User: The target is the toxin component of a bacterial toxin-antitoxin system, and the binder is a nanobody.

Target sequence: MEKGTPHCKLPVVKDLVRVGQVRATASAYSGARELGINDLAGMCAVVLALTPADFYKSMTTHANHRIWQDVYHARTAIGDQVYLKLTVIDDVLIVSFKEL

Starting nanobody: QVQLVESGGALVQPGGSLRLSCAASGFTSGIETMRWYRQAPGKEREWVAGINVKTGLTSYEDSVKGRFTISRDDARNTVYLQMNSLKPEDTAVYYCAAVQEDPYDPHERYKYWGQGTQVTVSS

Which site does the nanobody address?

Reply: The structures and binding effects discussed here are all inferred by computation, not observed. Numbering runs sequentially along each chain, without an antibody scheme.

The site combines acidic residues with small hydrophobic patches. In the binder's CDR1, R35 forms salt bridges with target D80 and E99, and T33 hydrogen-bonds to D80. N52 in CDR2 hydrogen-bonds to the backbone of target I78. In CDR3, K111 pairs with target E99, while R109 lies near target R75. From the framework, E44 pairs with target R33, Y37 and R45 engage target E34, and W47 rests against target L35 and G36.

User: Would the L57->V mutant be a stronger or a weaker candidate for binding?

Reply: Stronger, by prediction. In CDR2, L57 only grazes target A77 and I78, whereas valine settles against I78, as binder T33 now does too. The shorter, branched side chain probably fits this hydrophobic spot more snugly. This mutant becomes the baseline, the design on which further substitutions are made.

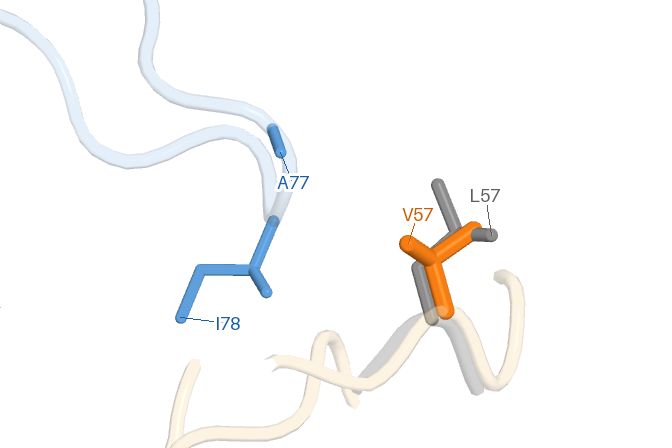
L57->V beside target A77 and I78, with the old side chain gray, the new one orange and target residues blue. These views use one predicted model apiece and draw its polar contacts as dashes; the description keeps to bonds found in a majority of the models.

User: Does D105->N/K111->R gain or lose affinity compared with the baseline?

Reply: It gains predicted affinity. Binder position 105 has no lasting target contact before or after. At 111, arginine keeps the salt bridge to target E99 and also lies against that residue. Its broad guanidinium group may explain the gain, but removing a negative charge from CDR3 could also matter. Both substitutions are carried forward.

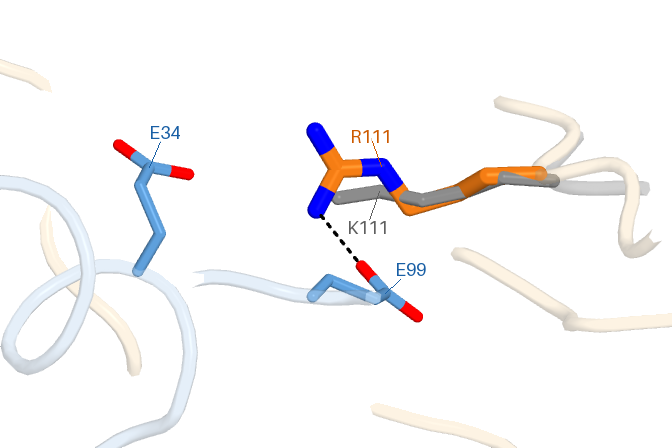
K111->R with target E34 and E99.

User: How would R109->K change the interaction with the target?

Reply: It is expected to weaken it. Binder R109 leans on target Q81, close to the like charge of target R75. Lysine keeps the Q81 contact and is no longer close to R75, which might seem helpful, so the contacts do not explain the loss. The baseline keeps R109.

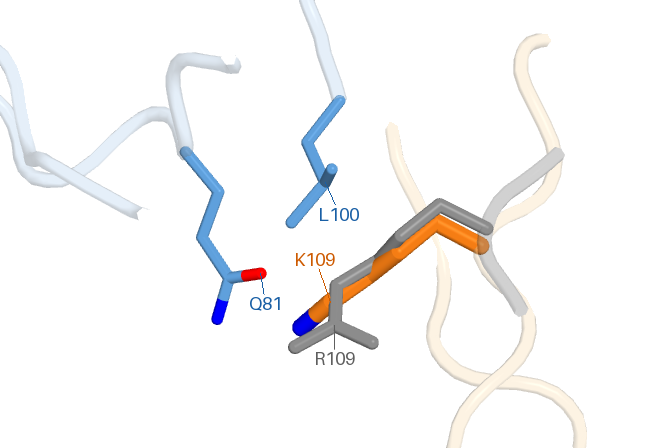
R109->K with target Q81 and L100.

User: Is V57->G/V99->R favourable or unfavourable for binding?

Reply: Strongly unfavourable in the prediction, with no reliable bound arrangement. Glycine removes the binder side chain that meets target I78. V99, in CDR3, only brushes target D80 and E99; arginine would complement their charge but may be too large for the space. Either substitution could be responsible, and neither is kept.

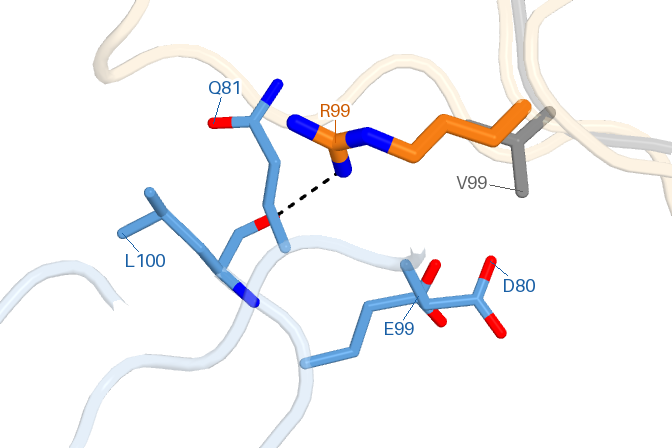
V99->R with target D80, Q81, E99 and L100.

User: How's binding affected by N52->R/R109->Y?

Reply: Very negatively, as modelled, and the baseline stands. Binder N52 offers a short amide to the backbone of target I78, a hydrogen bond that a long arginine may struggle to reproduce. Tyrosine replaces the charged side chain beside target Q81 with a ring. No convincing complex emerges, so the new contacts are unknown and the blame cannot be divided.

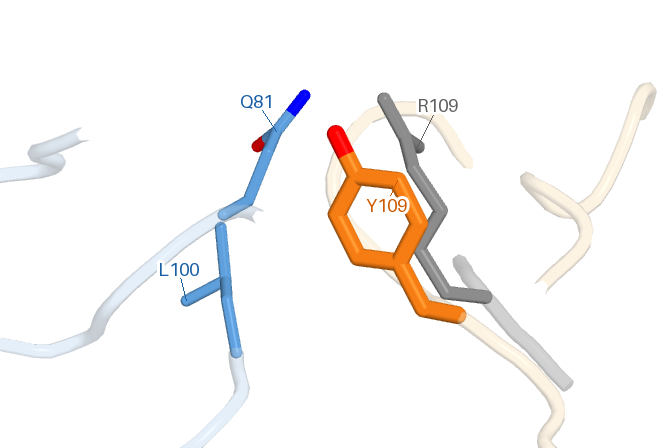
R109->Y laid onto the baseline's pose, with target Q81 and L100.

User: Would R35->V make a stronger or a weaker candidate?

Reply: Weaker, the prediction suggests. Binder R35 spans target D80 and E99, and valine has neither the reach nor the charge to do so. The nanobody adopts a different pose, with V35 against target D15, which implies that those salt bridges help set its orientation. R35 stays.

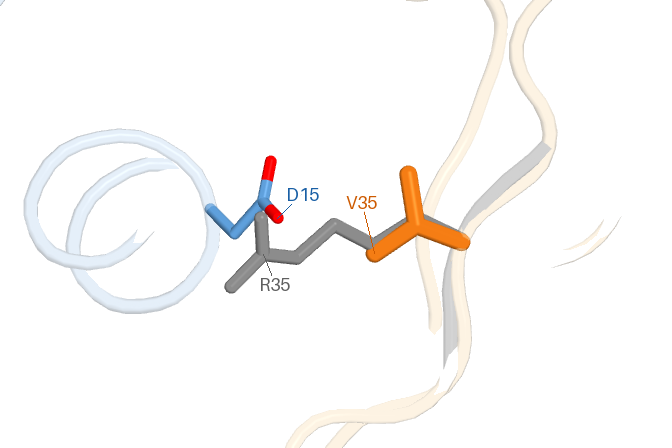
R35->V with target D15, the old binder laid onto the new pose.

User: Does R35->N gain or lose affinity?

Reply: It loses computed affinity and is set aside. The salt bridges to target D80 and E99 disappear, the pose changes again, and binder N35 merely skims target D15. Polarity alone apparently cannot replace a long, positively charged side chain between these carboxylates.

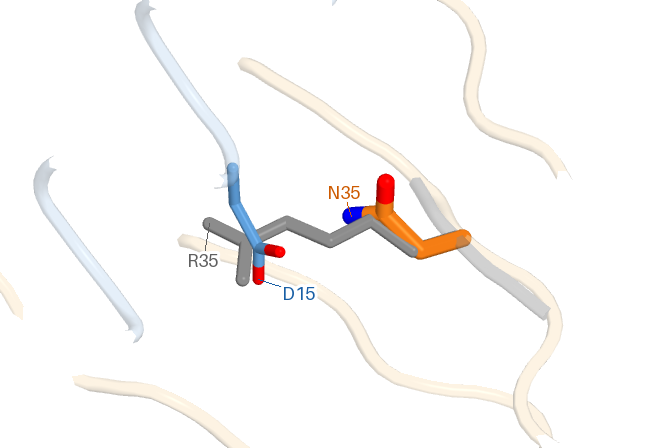
R35->N with target D15, the old binder superimposed on the new pose.

User: How would T33->S/N52->Y change the interaction?

Reply: It is predicted to weaken it greatly. In the baseline, binder T33 sits against target I78 and D80 and hydrogen-bonds to D80, while binder N52 holds the I78 backbone. Serine keeps a hydroxyl but loses a methyl group, and tyrosine may crowd the target loop. The mutant cannot be placed with confidence, so both explanations remain tentative. The baseline is unchanged.

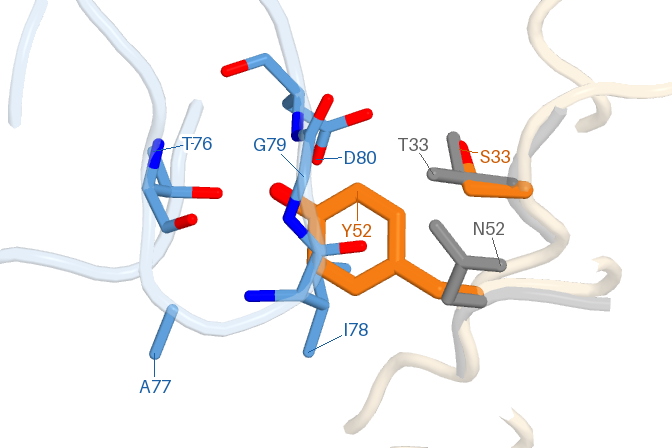
T33->S/N52->Y laid onto the baseline's pose, with target residues T76 through D80.

User: Is T58->R/S59->Y favourable or unfavourable?

Reply: Unfavourable by a large computed margin, so it is dropped. Both original CDR2 residues are small and make only glancing contact with target I78. Their replacements yield no dependable pose, perhaps because one or both add too much bulk. A light contact need not mean there is room to fill.

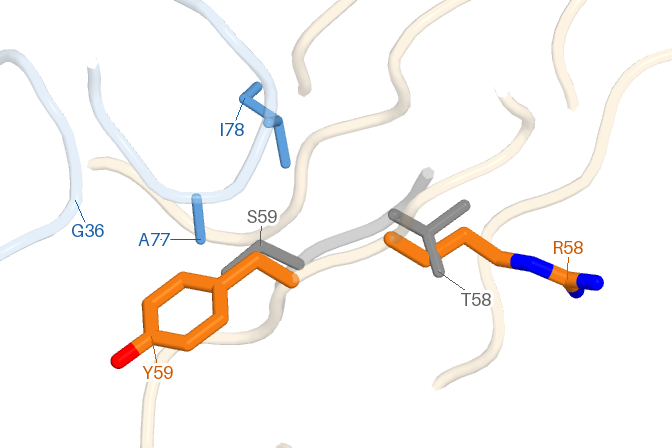
T58->R/S59->Y with target G36, A77 and I78.

User: How's binding affected by G50->V/V99->Y?

Reply: Negatively, with a steep predicted drop. Binder G50 lies just within reach of target I78, as binder V99 does of target D80 and E99. Both substitutions add volume, and the nanobody no longer finds a well-defined position. Crowding is a plausible cause, although it cannot be pinned on either site. Neither is carried forward.

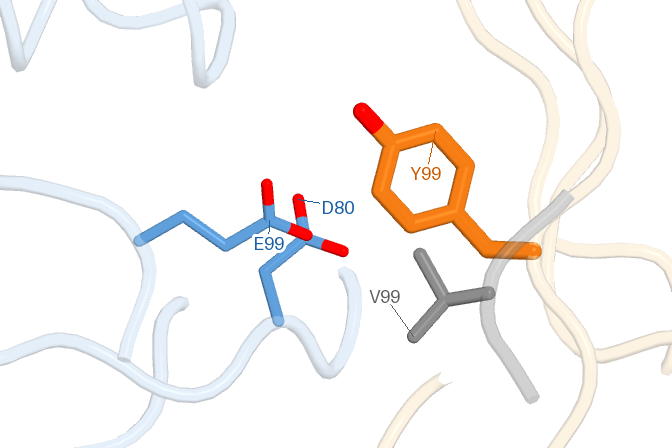
V99->Y with target D80 and E99.

User: Would E32->S/N52->R be a stronger or a weaker candidate?

Reply: Far weaker, as computed, so the baseline holds. Serine removes a CDR1 acid that lightly touches target R75 and G79, and arginine replaces the amide bonded to the target I78 backbone. No trustworthy complex results. Every mutant so far that replaces binder N52 fares badly, which suggests that it matters, though each carries a second substitution.

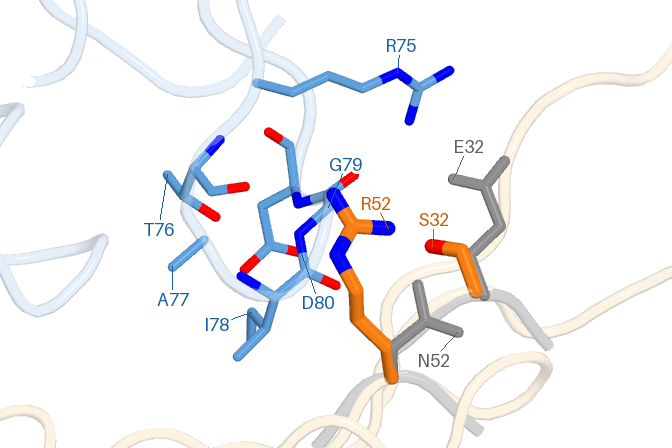
E32->S/N52->R laid onto the baseline's pose, with target residues R75 through D80.

User: Does R109->P gain or lose affinity against the baseline?

Reply: It loses a great deal of predicted affinity and is not kept. Binder R109 rests on target Q81, whereas the proline mutant has no credible docking arrangement. Proline restricts the backbone and removes its amide hydrogen, so it may disturb the shape that CDR3 needs here.

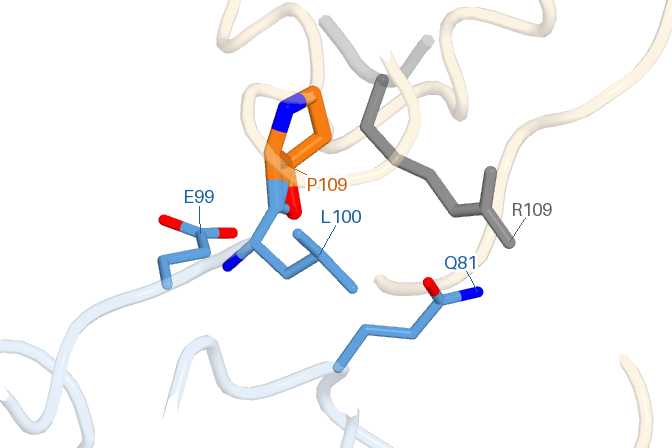
R109->P with target Q81, E99 and L100.

User: How would E108->K change the interaction?

Reply: It would strengthen it, according to the prediction. Neither glutamate nor lysine at this CDR3 position touches the target consistently, so direct contacts offer no explanation. The charge reversal might suit the acidic site at a distance or alter the loop's preferred shape. K108 joins the baseline.

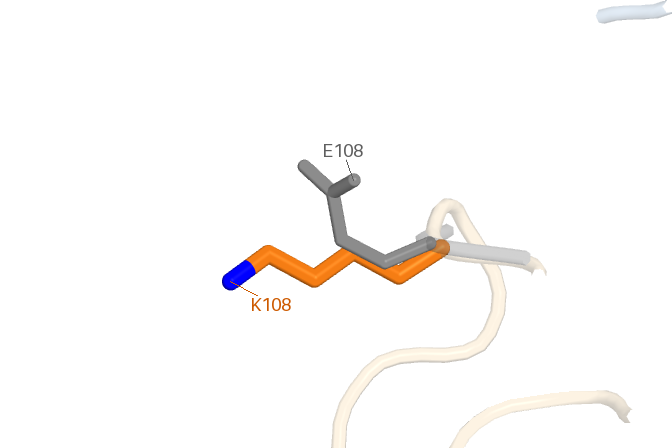
E108->K, with no target residue near enough to be drawn.

User: Is R35->K/R109->G favourable or unfavourable?

Reply: Unfavourable, as modelled. Binder K35 preserves the salt bridges to target D80 and E99 and nestles against I78 and D80. G109 gives up the contact with target Q81 and scarcely reaches L100. Elsewhere, binder E101 gains a salt bridge to target R75 and a hydrogen bond to Q81, and binder H107 hydrogen-bonds to target H73.

These added contacts do not account for a loss. Lysine may be a poorer anchor than arginine, or glycine may loosen CDR3. The baseline stays as it is.

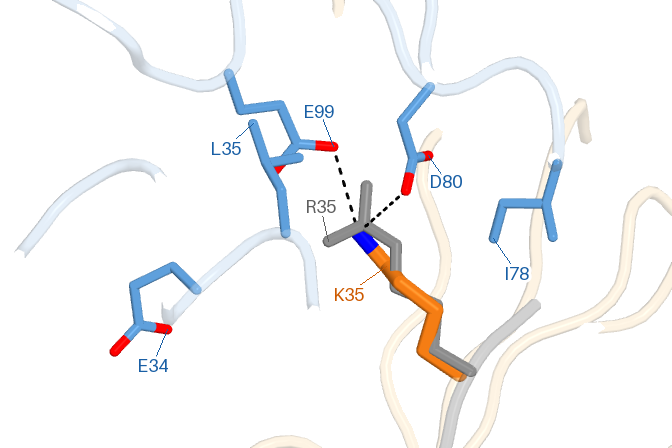
R35->K with target E34, L35, I78, D80 and E99.

User: How's binding affected by V99->P/R109->S?

Reply: Positively, in the prediction. Binder P99, like valine, only brushes target D80 and E99. At 109, serine gives up the contact with target Q81, removes the positive charge near target R75, and hydrogen-bonds to the backbone of target L100 through both its own backbone and its side chain. Binder E32 now forms a salt bridge with R75, while binder R35 and H107 press against target D80 and Y56, respectively.

The small hydroxyl may let CDR3 settle against the target's end, and proline may steady the loop, but their contributions cannot be separated. Both enter the baseline.

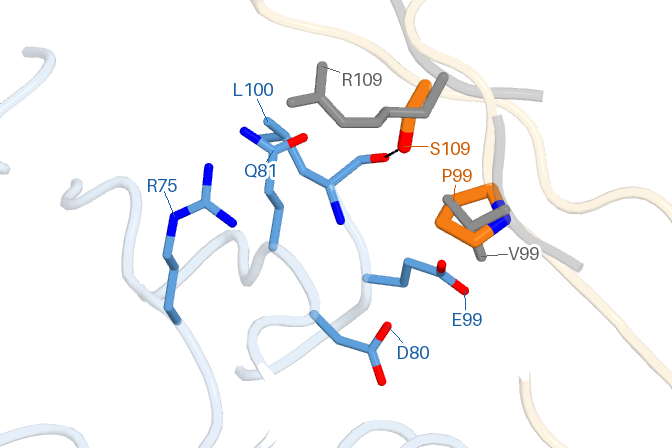
V99->P/R109->S with target R75, D80, Q81, E99 and L100.

User: Would S109->Y/Y110->K be a stronger or a weaker candidate?

Reply: Neither; its predicted binding is about equivalent. Binder Y109 trades the hydrogen bonds to target L100 for packing against Q81 and L100, and binder H107 loses its contact with target Y56. Binder position 110 has no persistent target contact either way. The new packing may roughly offset the losses, and the baseline is retained.

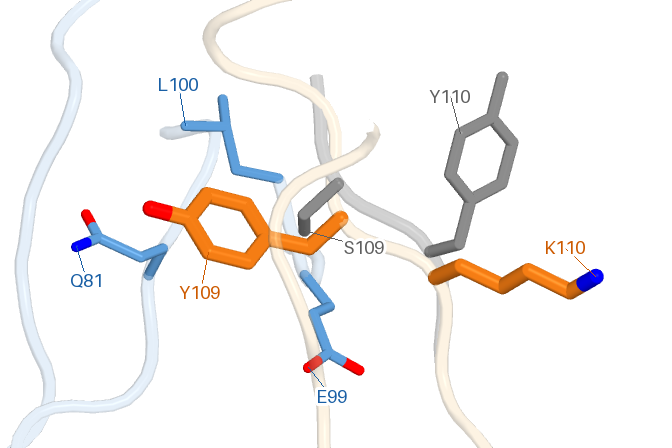
S109->Y/Y110->K with target Q81, E99 and L100.

User: Which design comes out best overall?

Reply: The one carrying L57->V/V99->P/D105->N/E108->K/R109->S/K111->R. It is predicted to bind far better than the starting nanobody, with a confidently modelled interface.

Its sequence: QVQLVESGGALVQPGGSLRLSCAASGFTSGIETMRWYRQAPGKEREWVAGINVKTGVTSYEDSVKGRFTISRDDARNTVYLQMNSLKPEDTAVYYCAAPQEDPYNPHKSYRYWGQGTQVTVSS

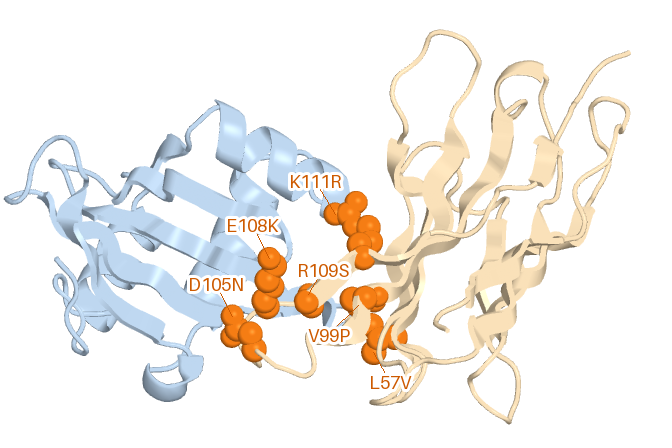
The whole final complex, with the target pale blue, the binder pale orange and side chains that differ from the start as orange spheres.

User: What does this target want from a binder?

Reply: The predictions favour positive side chains facing its acids: binder R35 between target D80 and E99, R111 between target E34 and E99, and R45 beside E34. The evidence is clearest at 35, where valine or asparagine alone changes the pose. Opposite target R75, the binder instead supplies an acid, E32.

Around target I78, they favour compact binder residues: T33 and N52 for hydrogen bonds and V57 for hydrophobic fit. The framework aromatics Y37 and W47 cover target E34 through G36, although no mutant tests them. In CDR3, H107 meets target Y56 and H73, and S109 holds the target L100 backbone, with tyrosine comparable there when accompanied by K110. Lysine is preferred to glutamate at binder 108, even without direct contact.

The predictions argue against short, neutral side chains at binder 35 and against lysine or especially proline at 109. With less certainty, because those substitutions come in pairs, they also discourage stripping the side chain from 57 or adding bulk at 50, 52, 58, 59 and 99.